The target is a TlpA family protein disulfide reductase from Bacillales, a relative of thioredoxin. Its site is built largely from loops, bordered by helices and strands.

Target sequence: MTACGSNTNDKTSKYGFEKTDIQGETIGLSEEKPTLIYFMAAWCPTCVGGEKVFAELHKQYGDKVQLITVDIDPSVDTKEQLKKFQQKYGGNWPHVIDENQEMAKKFQVKQLEEVSLINLKGEQVFRGVNPSLEELQEALANEGVTR

The starting design, a helical minibinder of 94 residues: NDQEILQANLAFHRLLFRLRDAPRSERRRIYRRLRRHYRRHLRPRFDDEFEELLEQLADYLDVEDDDEFDEYHDRVQRRYVRQLKENLRRRFNQ

Predicted starting complex, target first:
Amino acid sequence: MTACGSNTNDKTSKYGFEKTDIQGETIGLSEEKPTLIYFMAAWCPTCVGGEKVFAELHKQYGDKVQLITVDIDPSVDTKEQLKKFQQKYGGNWPHVIDENQEMAKKFQVKQLEEVSLINLKGEQVFRGVNPSLEELQEALANEGVTR
Amino acid sequence: NDQEILQANLAFHRLLFRLRDAPRSERRRIYRRLRRHYRRHLRPRFDDEFEELLEQLADYLDVEDDDEFDEYHDRVQRRYVRQLKENLRRRFNQ
Repeated sequence: MTACGSNTNDKTSKYGFEKTDIQGETIGLSEEKPTLIYFMAAWCPTCVGGEKVFAELHKQYGDKVQLITVDIDPSVDTKEQLKKFQQKYGGNWPHVIDENQEMAKKFQVKQLEEVSLINLKGEQVFRGVNPSLEELQEALANEGVTR
Repeated sequence: NDQEILQANLAFHRLLFRLRDAPRSERRRIYRRLRRHYRRHLRPRFDDEFEELLEQLADYLDVEDDDEFDEYHDRVQRRYVRQLKENLRRRFNQ
């Protein structure tokens, strides 16, 4: 219950953000579906696994979940490198370069391969490192989202 | 703090994969940087099992068969990620 009006994607809220993805589209938390965010780096070979898990989730869940891949090492990776990573391993969902690591700071990210699930109330309801497909399916089911 | 932990982990991860990609002649130099970085920034958050694997990696730097080096390096990498998973589950990360 809210004591006053709130906007879960307001930049002053705990997990709200507004970013421009590598295609030029503005993205943030969704008001209609939970958001699953993958923190990675395009240079990182072991990050390929998490991207492929997201590709499988994309196939299974379609528009029932918002997926976002976030590159948290902008000192190494360019937009072009992340675009190539997306083309090779991912799919048609937003990919973002985390300039100044603003999202990494907001989500208290401590390492590559972290995944966070944010529900419609703006709450982090899952956090893990290199989670399996099954772990993420369970987290989505706990939020009432099934394939 | 969380930002310092992230930077330490990113820097170590970069060195670990840089070592993987390096020509054999550069492996020992990069490994020394990796070891120094580990001692200064990661050691308190990592267990003895990981440290032993990281130390044993030195025995593989000059092997003639690059596949043998790759295999052992991949073991170290997997254990590194496993430690990160364990640290997050403990909820005692600083």

Binder helix 1 runs from the target loop around Lys110 to the patch around Trp43, while helix 4 reaches the strand carrying Arg127 to Val129. All structures and outcomes here are computed predictions, untested by experiment. Each candidate is compared with the current lead, initially the starting design.

The first candidate changes Leu84 to Asn on helix 4, where the leucine rests against target Gln111. The model estimates that binding is about unchanged, so leucine stays. Asparagine still meets Gln111, suggesting that this contact does not require a hydrophobic side chain.

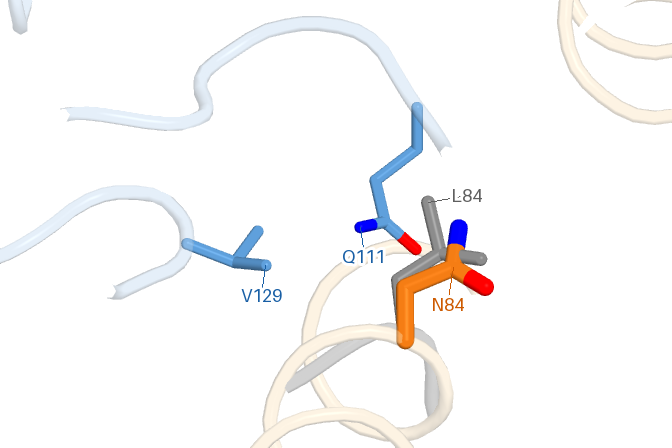
Leu84 to Asn, with the old side chain gray, the new one orange, and target Gln111 and Val129 blue. The close-ups each come from a single predicted structure, whose polar contacts are dashed; the description keeps to bonds found in a majority of the models.

Arg14 to Phe replaces a helix 1 residue that touches target Trp43 and Val76, pairs with Asp73 and hydrogen-bonds to Ser75. By the model's account, binding likely falls sharply. The binder shifts position, putting phenylalanine against target Ile72 and Gln101. Arginine's polar contacts may help set the helix's register.

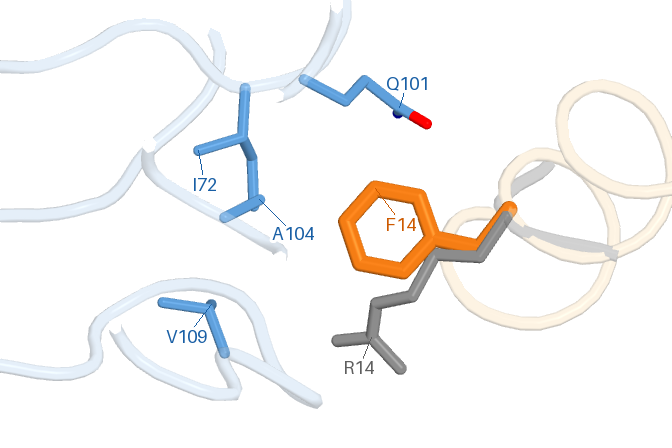
Arg14 to Phe near target Ile72 and Gln101, with the old binder superposed on the new pose.

Gln7 to Asn and Leu84 to Phe alter residues that respectively hydrogen-bond to target Gln101 and touch Gln111. The computed verdict is a loss. Both contacts survive, although binder Asp2 loses its hydrogen bond to target Gln108. The contacts offer no clear explanation, and neither change can be blamed alone.

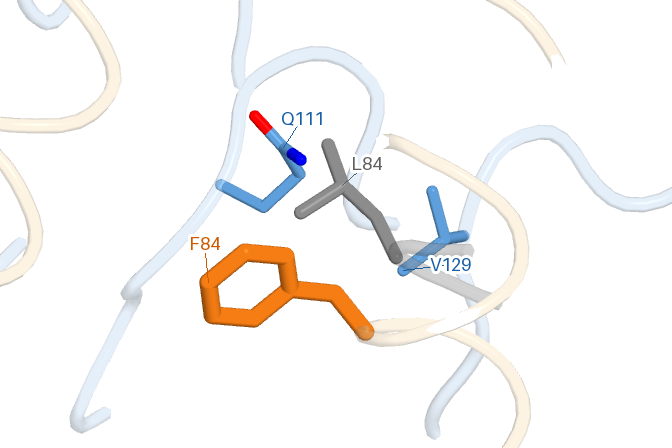
Leu84 to Phe beside target Gln111 and Val129.

Leu6 to Tyr comes with Leu84 to Glu. Leu6 nestles against target Val109, Lys110 and Gln111, and Leu84 also meets Gln111. The model says the pair greatly weakens the interface. It cannot place the binder reliably, so crowding by tyrosine or an unwelcome charge from glutamate is only conjecture.

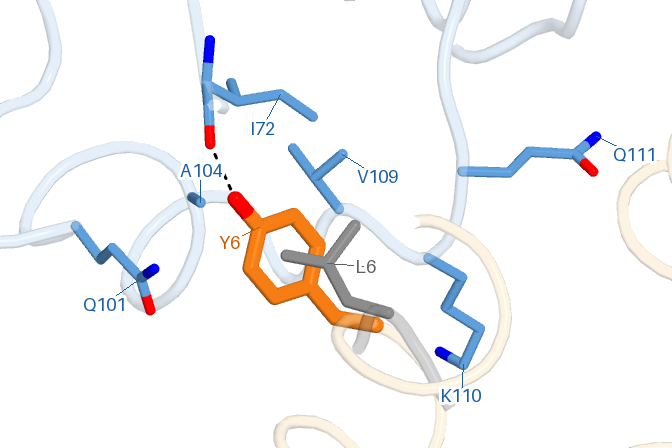
Leu6 to Tyr, shown with target Val109, Lys110 and Gln111.

Leu6 to Lys and Arg14 to Thr alter helix 1 where it meets the target's Lys110 loop and its Trp43 and Asp73 patch. This binder is predicted to hold far less well than the current lead. No dependable placement emerges, perhaps because a hydrophobic contact and a salt bridge are disturbed together.

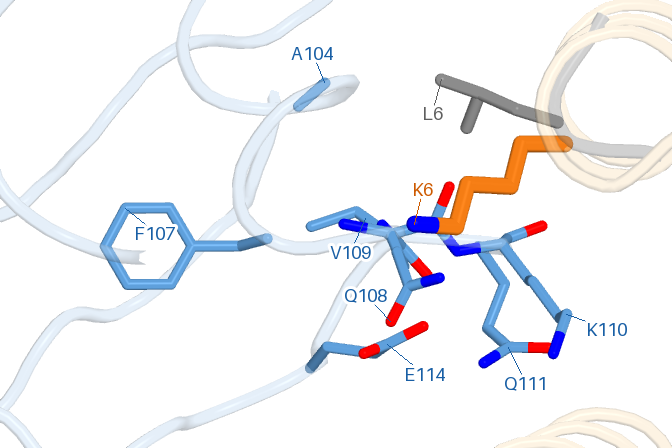
Leu6 to Lys, superposed on the earlier pose, near target Val109, Lys110 and Gln111.

Ile5 to Pro changes a helix 1 residue lying against target Lys110. The model estimates diminished binding. Proline still touches Lys110, but binder Asp2 and Gln3 lose their hydrogen bonds to target Gln108 and Gln101. Its constrained backbone may distort the start of the helix.

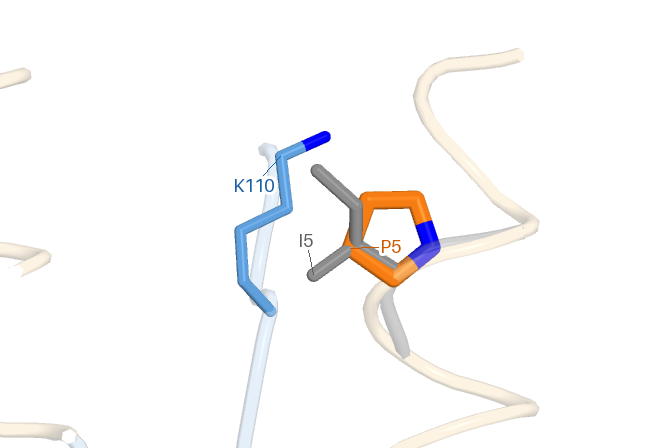
Ile5 to Pro beside target Lys110.

Leu10 to Ile and Lys85 to Trp come next. Leu10 touches target Leu112, while Lys85, on helix 4, touches Val129 and Asn130. From what the model says, binding likely declines. Isoleucine adds target Ile72 and tryptophan spreads over Phe126, Gly128, Val129, Pro131 and Glu135, but binder His13 leaves target Trp43. The new packing may come at the expense of the existing fit.

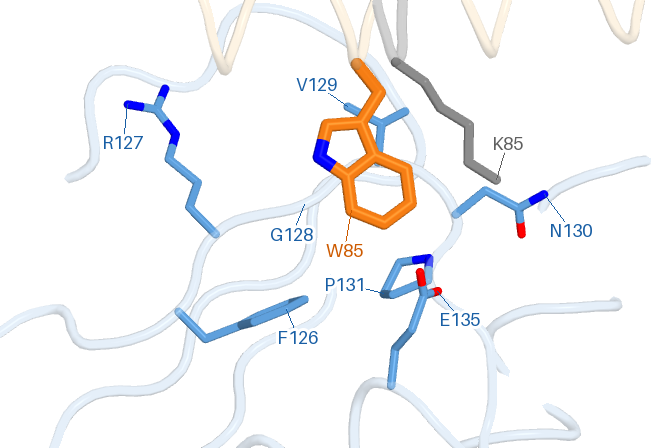
Lys85 to Trp with target Phe126, Val129, Pro131 and Glu135.

Phe17 to Gln replaces a helix 1 ring that lies on target Trp43, Pro45 and Thr46. The predicted verdict is a gain, and this becomes the current lead. Glutamine keeps Trp43 and Pro45. On helix 4, Val81 now touches target Glu113 and Lys85 pairs with target Glu135. A slimmer, polar side chain may let both helices settle more comfortably.

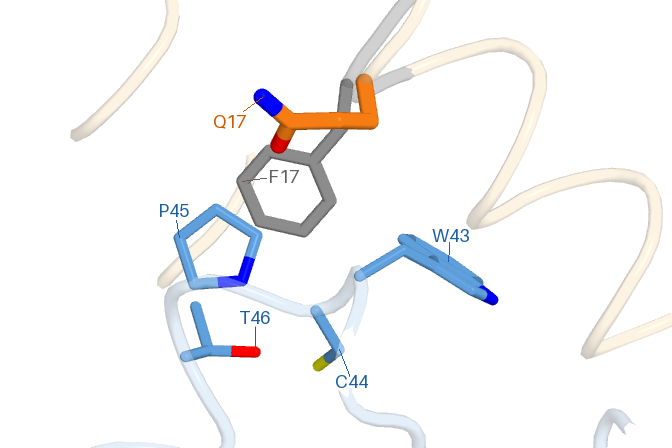
Phe17 to Gln beside target Trp43, Cys44, Pro45 and Thr46.

Asn9 to Tyr is paired with Lys85 to Ser. Asn9, on helix 1, hydrogen-bonds to the backbone of target Lys110, and Lys85 engages Val129 and Glu135. The model says the interface is much weaker. Tyrosine only grazes Lys110, while serine keeps Val129 without the salt bridge. Losing both polar links is the likely cost.

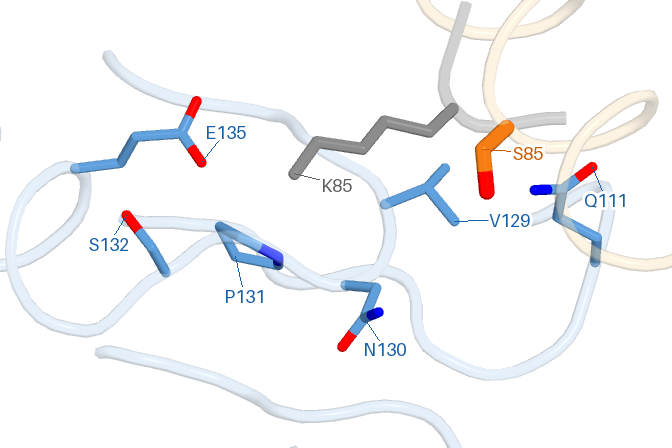
Lys85 to Ser with target Val129 and Glu135.

Arg14 to Phe is now tried with Gln17 present, where arginine touches target Trp43 and pairs with Asp73. The binder is expected to stick far less well than the current lead. Again it moves, bringing phenylalanine to target Ile72 and Gln101, which supports a positioning role for residue 14.

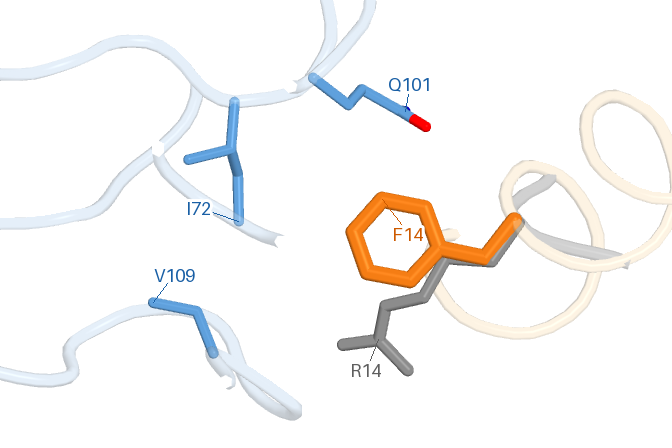
Arg14 to Phe near target Ile72, Gln101 and Val109, with the old binder overlaid on the new pose.

Arg14 to Leu removes the same partner of target Trp43 and Asp73, while Arg91 to Lys alters a helix 4 charge near the similarly positive target Lys110. The model estimates a large drop in binding. In the altered pose, leucine just brushes target Ile72 and Gln101, and Lys91 finds no lasting partner. The resemblance to the phenylalanine candidates points toward position 14, though it is not isolated here.

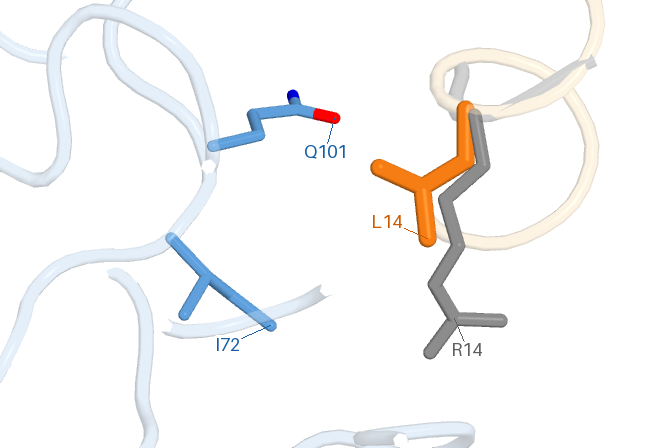
Arg14 to Leu near target Ile72 and Gln101, with the old binder superposed on the new pose.

Asn9 to Val replaces the residue bonded to the target's Lys110 backbone, and Phe92 to Trp enlarges a helix 4 residue with no consistent contact. Going by the model, binding likely diminishes. Valine touches target Gln111, and tryptophan lies along Gln124 to Arg127. Valine's side chain cannot hydrogen-bond, and the added packing may not repay that loss.

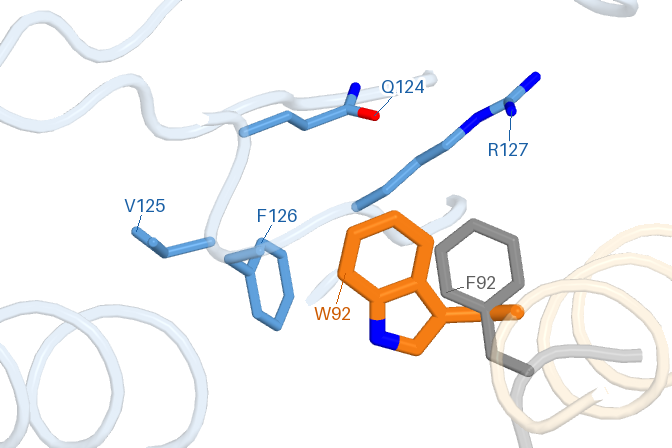
Phe92 to Trp along target Gln124, Val125, Phe126 and Arg127.

Val81 to Arg and Leu88 to His both fall on helix 4, where valine touches target Glu113 and leucine covers Arg127, Gly128 and Val129. The computed verdict is a gain, and both join Gln17 in the current lead. Arginine touches target Thr46 and forms a salt bridge with Glu113. Histidine keeps leucine's contacts and hydrogen-bonds to the Arg127 backbone, while binder Lys85 bonds to the Val129 backbone. Adding polar partners while retaining packing probably helps, though the credit cannot yet be divided.

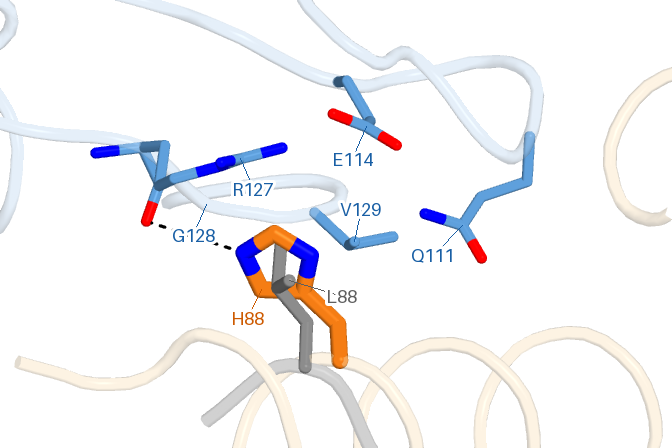
Leu88 to His against target Arg127, Gly128 and Val129.

Arg81 to Phe replaces the new partner of target Thr46 and Glu113. The model says this weakens the interface. The ring touches both, but the salt bridge disappears, as does binder Lys85's bond to target Val129. Since valine also touches Glu113 without pairing, charge seems more useful here than bulk.

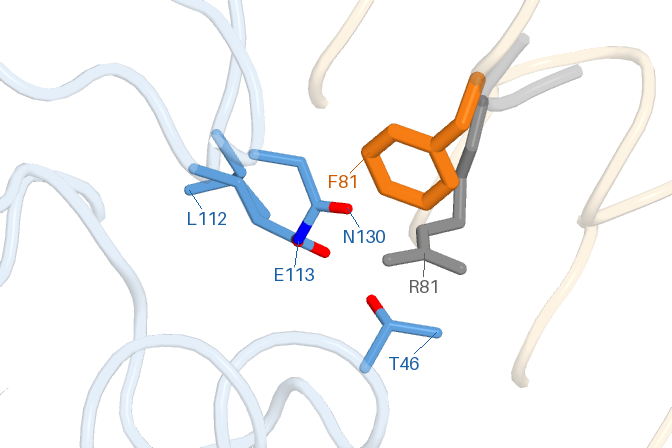
Arg81 to Phe beside target Thr46 and Glu113.

Gln17 to Phe and His88 to Phe replace the residues on target Trp43 and Pro45 and on the Arg127 strand. This binder is predicted to hold less well than the current lead. Both rings keep the packing, and Phe88 adds target Glu114, but the bond to the Arg127 backbone goes, along with binder Lys85's bond to target Asn130. This fits a preference for polar residues at these positions without separating them.

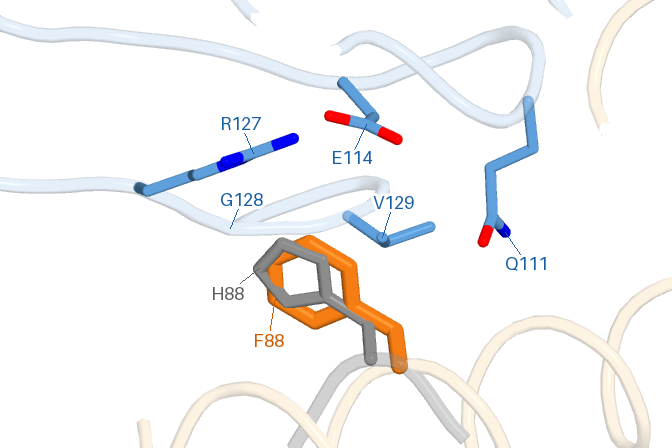
His88 to Phe with target Glu114, Arg127, Gly128 and Val129.

Arg14 to Tyr accompanies Phe92 to Trp. Here arginine touches target Trp43 and Val76 and pairs with Asp73, while Phe92 touches Arg127. The model estimates about the same binding, and neither change is kept. Tyrosine holds Trp43 and Val76 without the salt bridge, and tryptophan stays on Arg127. The bridge thus appears dispensable in this setting. Tyrosine's hydroxyl may suit this partly polar patch, though Trp92 or the revised helix 4 could be compensating.

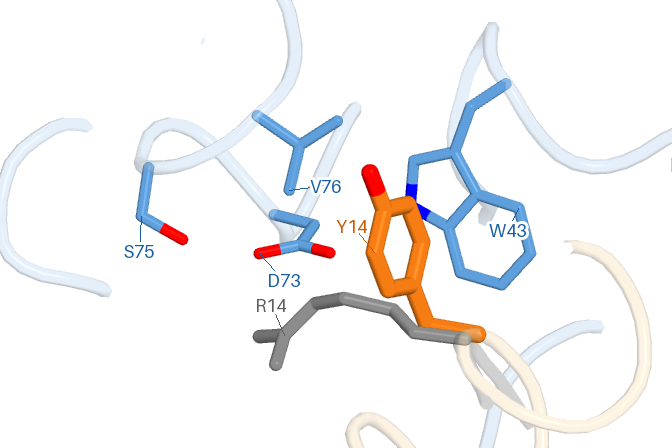
Arg14 to Tyr with target Trp43, Asp73, Ser75 and Val76.

The best design overall carries Phe17 to Gln, Val81 to Arg and Leu88 to His. It is predicted to bind better than the start, with a confidently modelled interface.

Final sequence: NDQEILQANLAFHRLLQRLRDAPRSERRRIYRRLRRHYRRHLRPRFDDEFEELLEQLADYLDVEDDDEFDEYHDRVQRRYRRQLKENHRRRFNQ

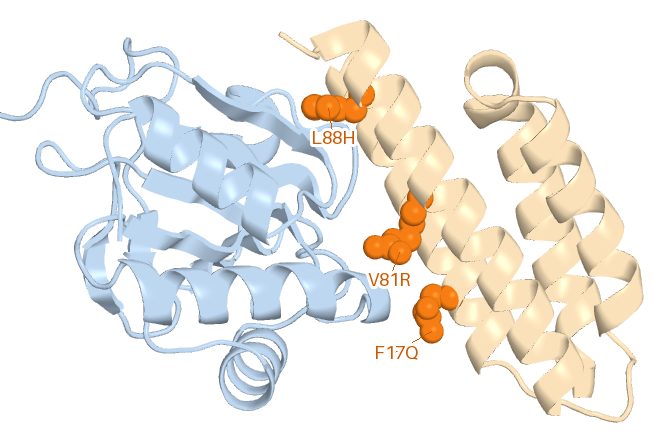
The final complex, with the target pale blue, the binder pale orange and the changed side chains as orange spheres.

The predictions favor a binder that combines snug packing with well-placed polar groups. On helix 1, that means Leu6 against the target's Lys110 loop, Asn9 bonded to its backbone, and glutamine over phenylalanine at 17, beside target Trp43 and Pro45. Position 14 favors arginine near target Trp43 and Asp73, with tyrosine tolerated in one combination. On helix 4, they favor a positive residue at 81 facing target Glu113, with His88 and Lys85 bonding to the target backbone between Arg127 and Asn130. Position 84 accepts leucine or asparagine.

They disfavor proline at 5, purely hydrophobic residues at 14, and combinations that trade hydrogen bonds or salt bridges for aromatic bulk, even when the larger rings touch more of the target. The preferences at 6, 9, 85 and 88 rest on paired changes and are correspondingly less certain.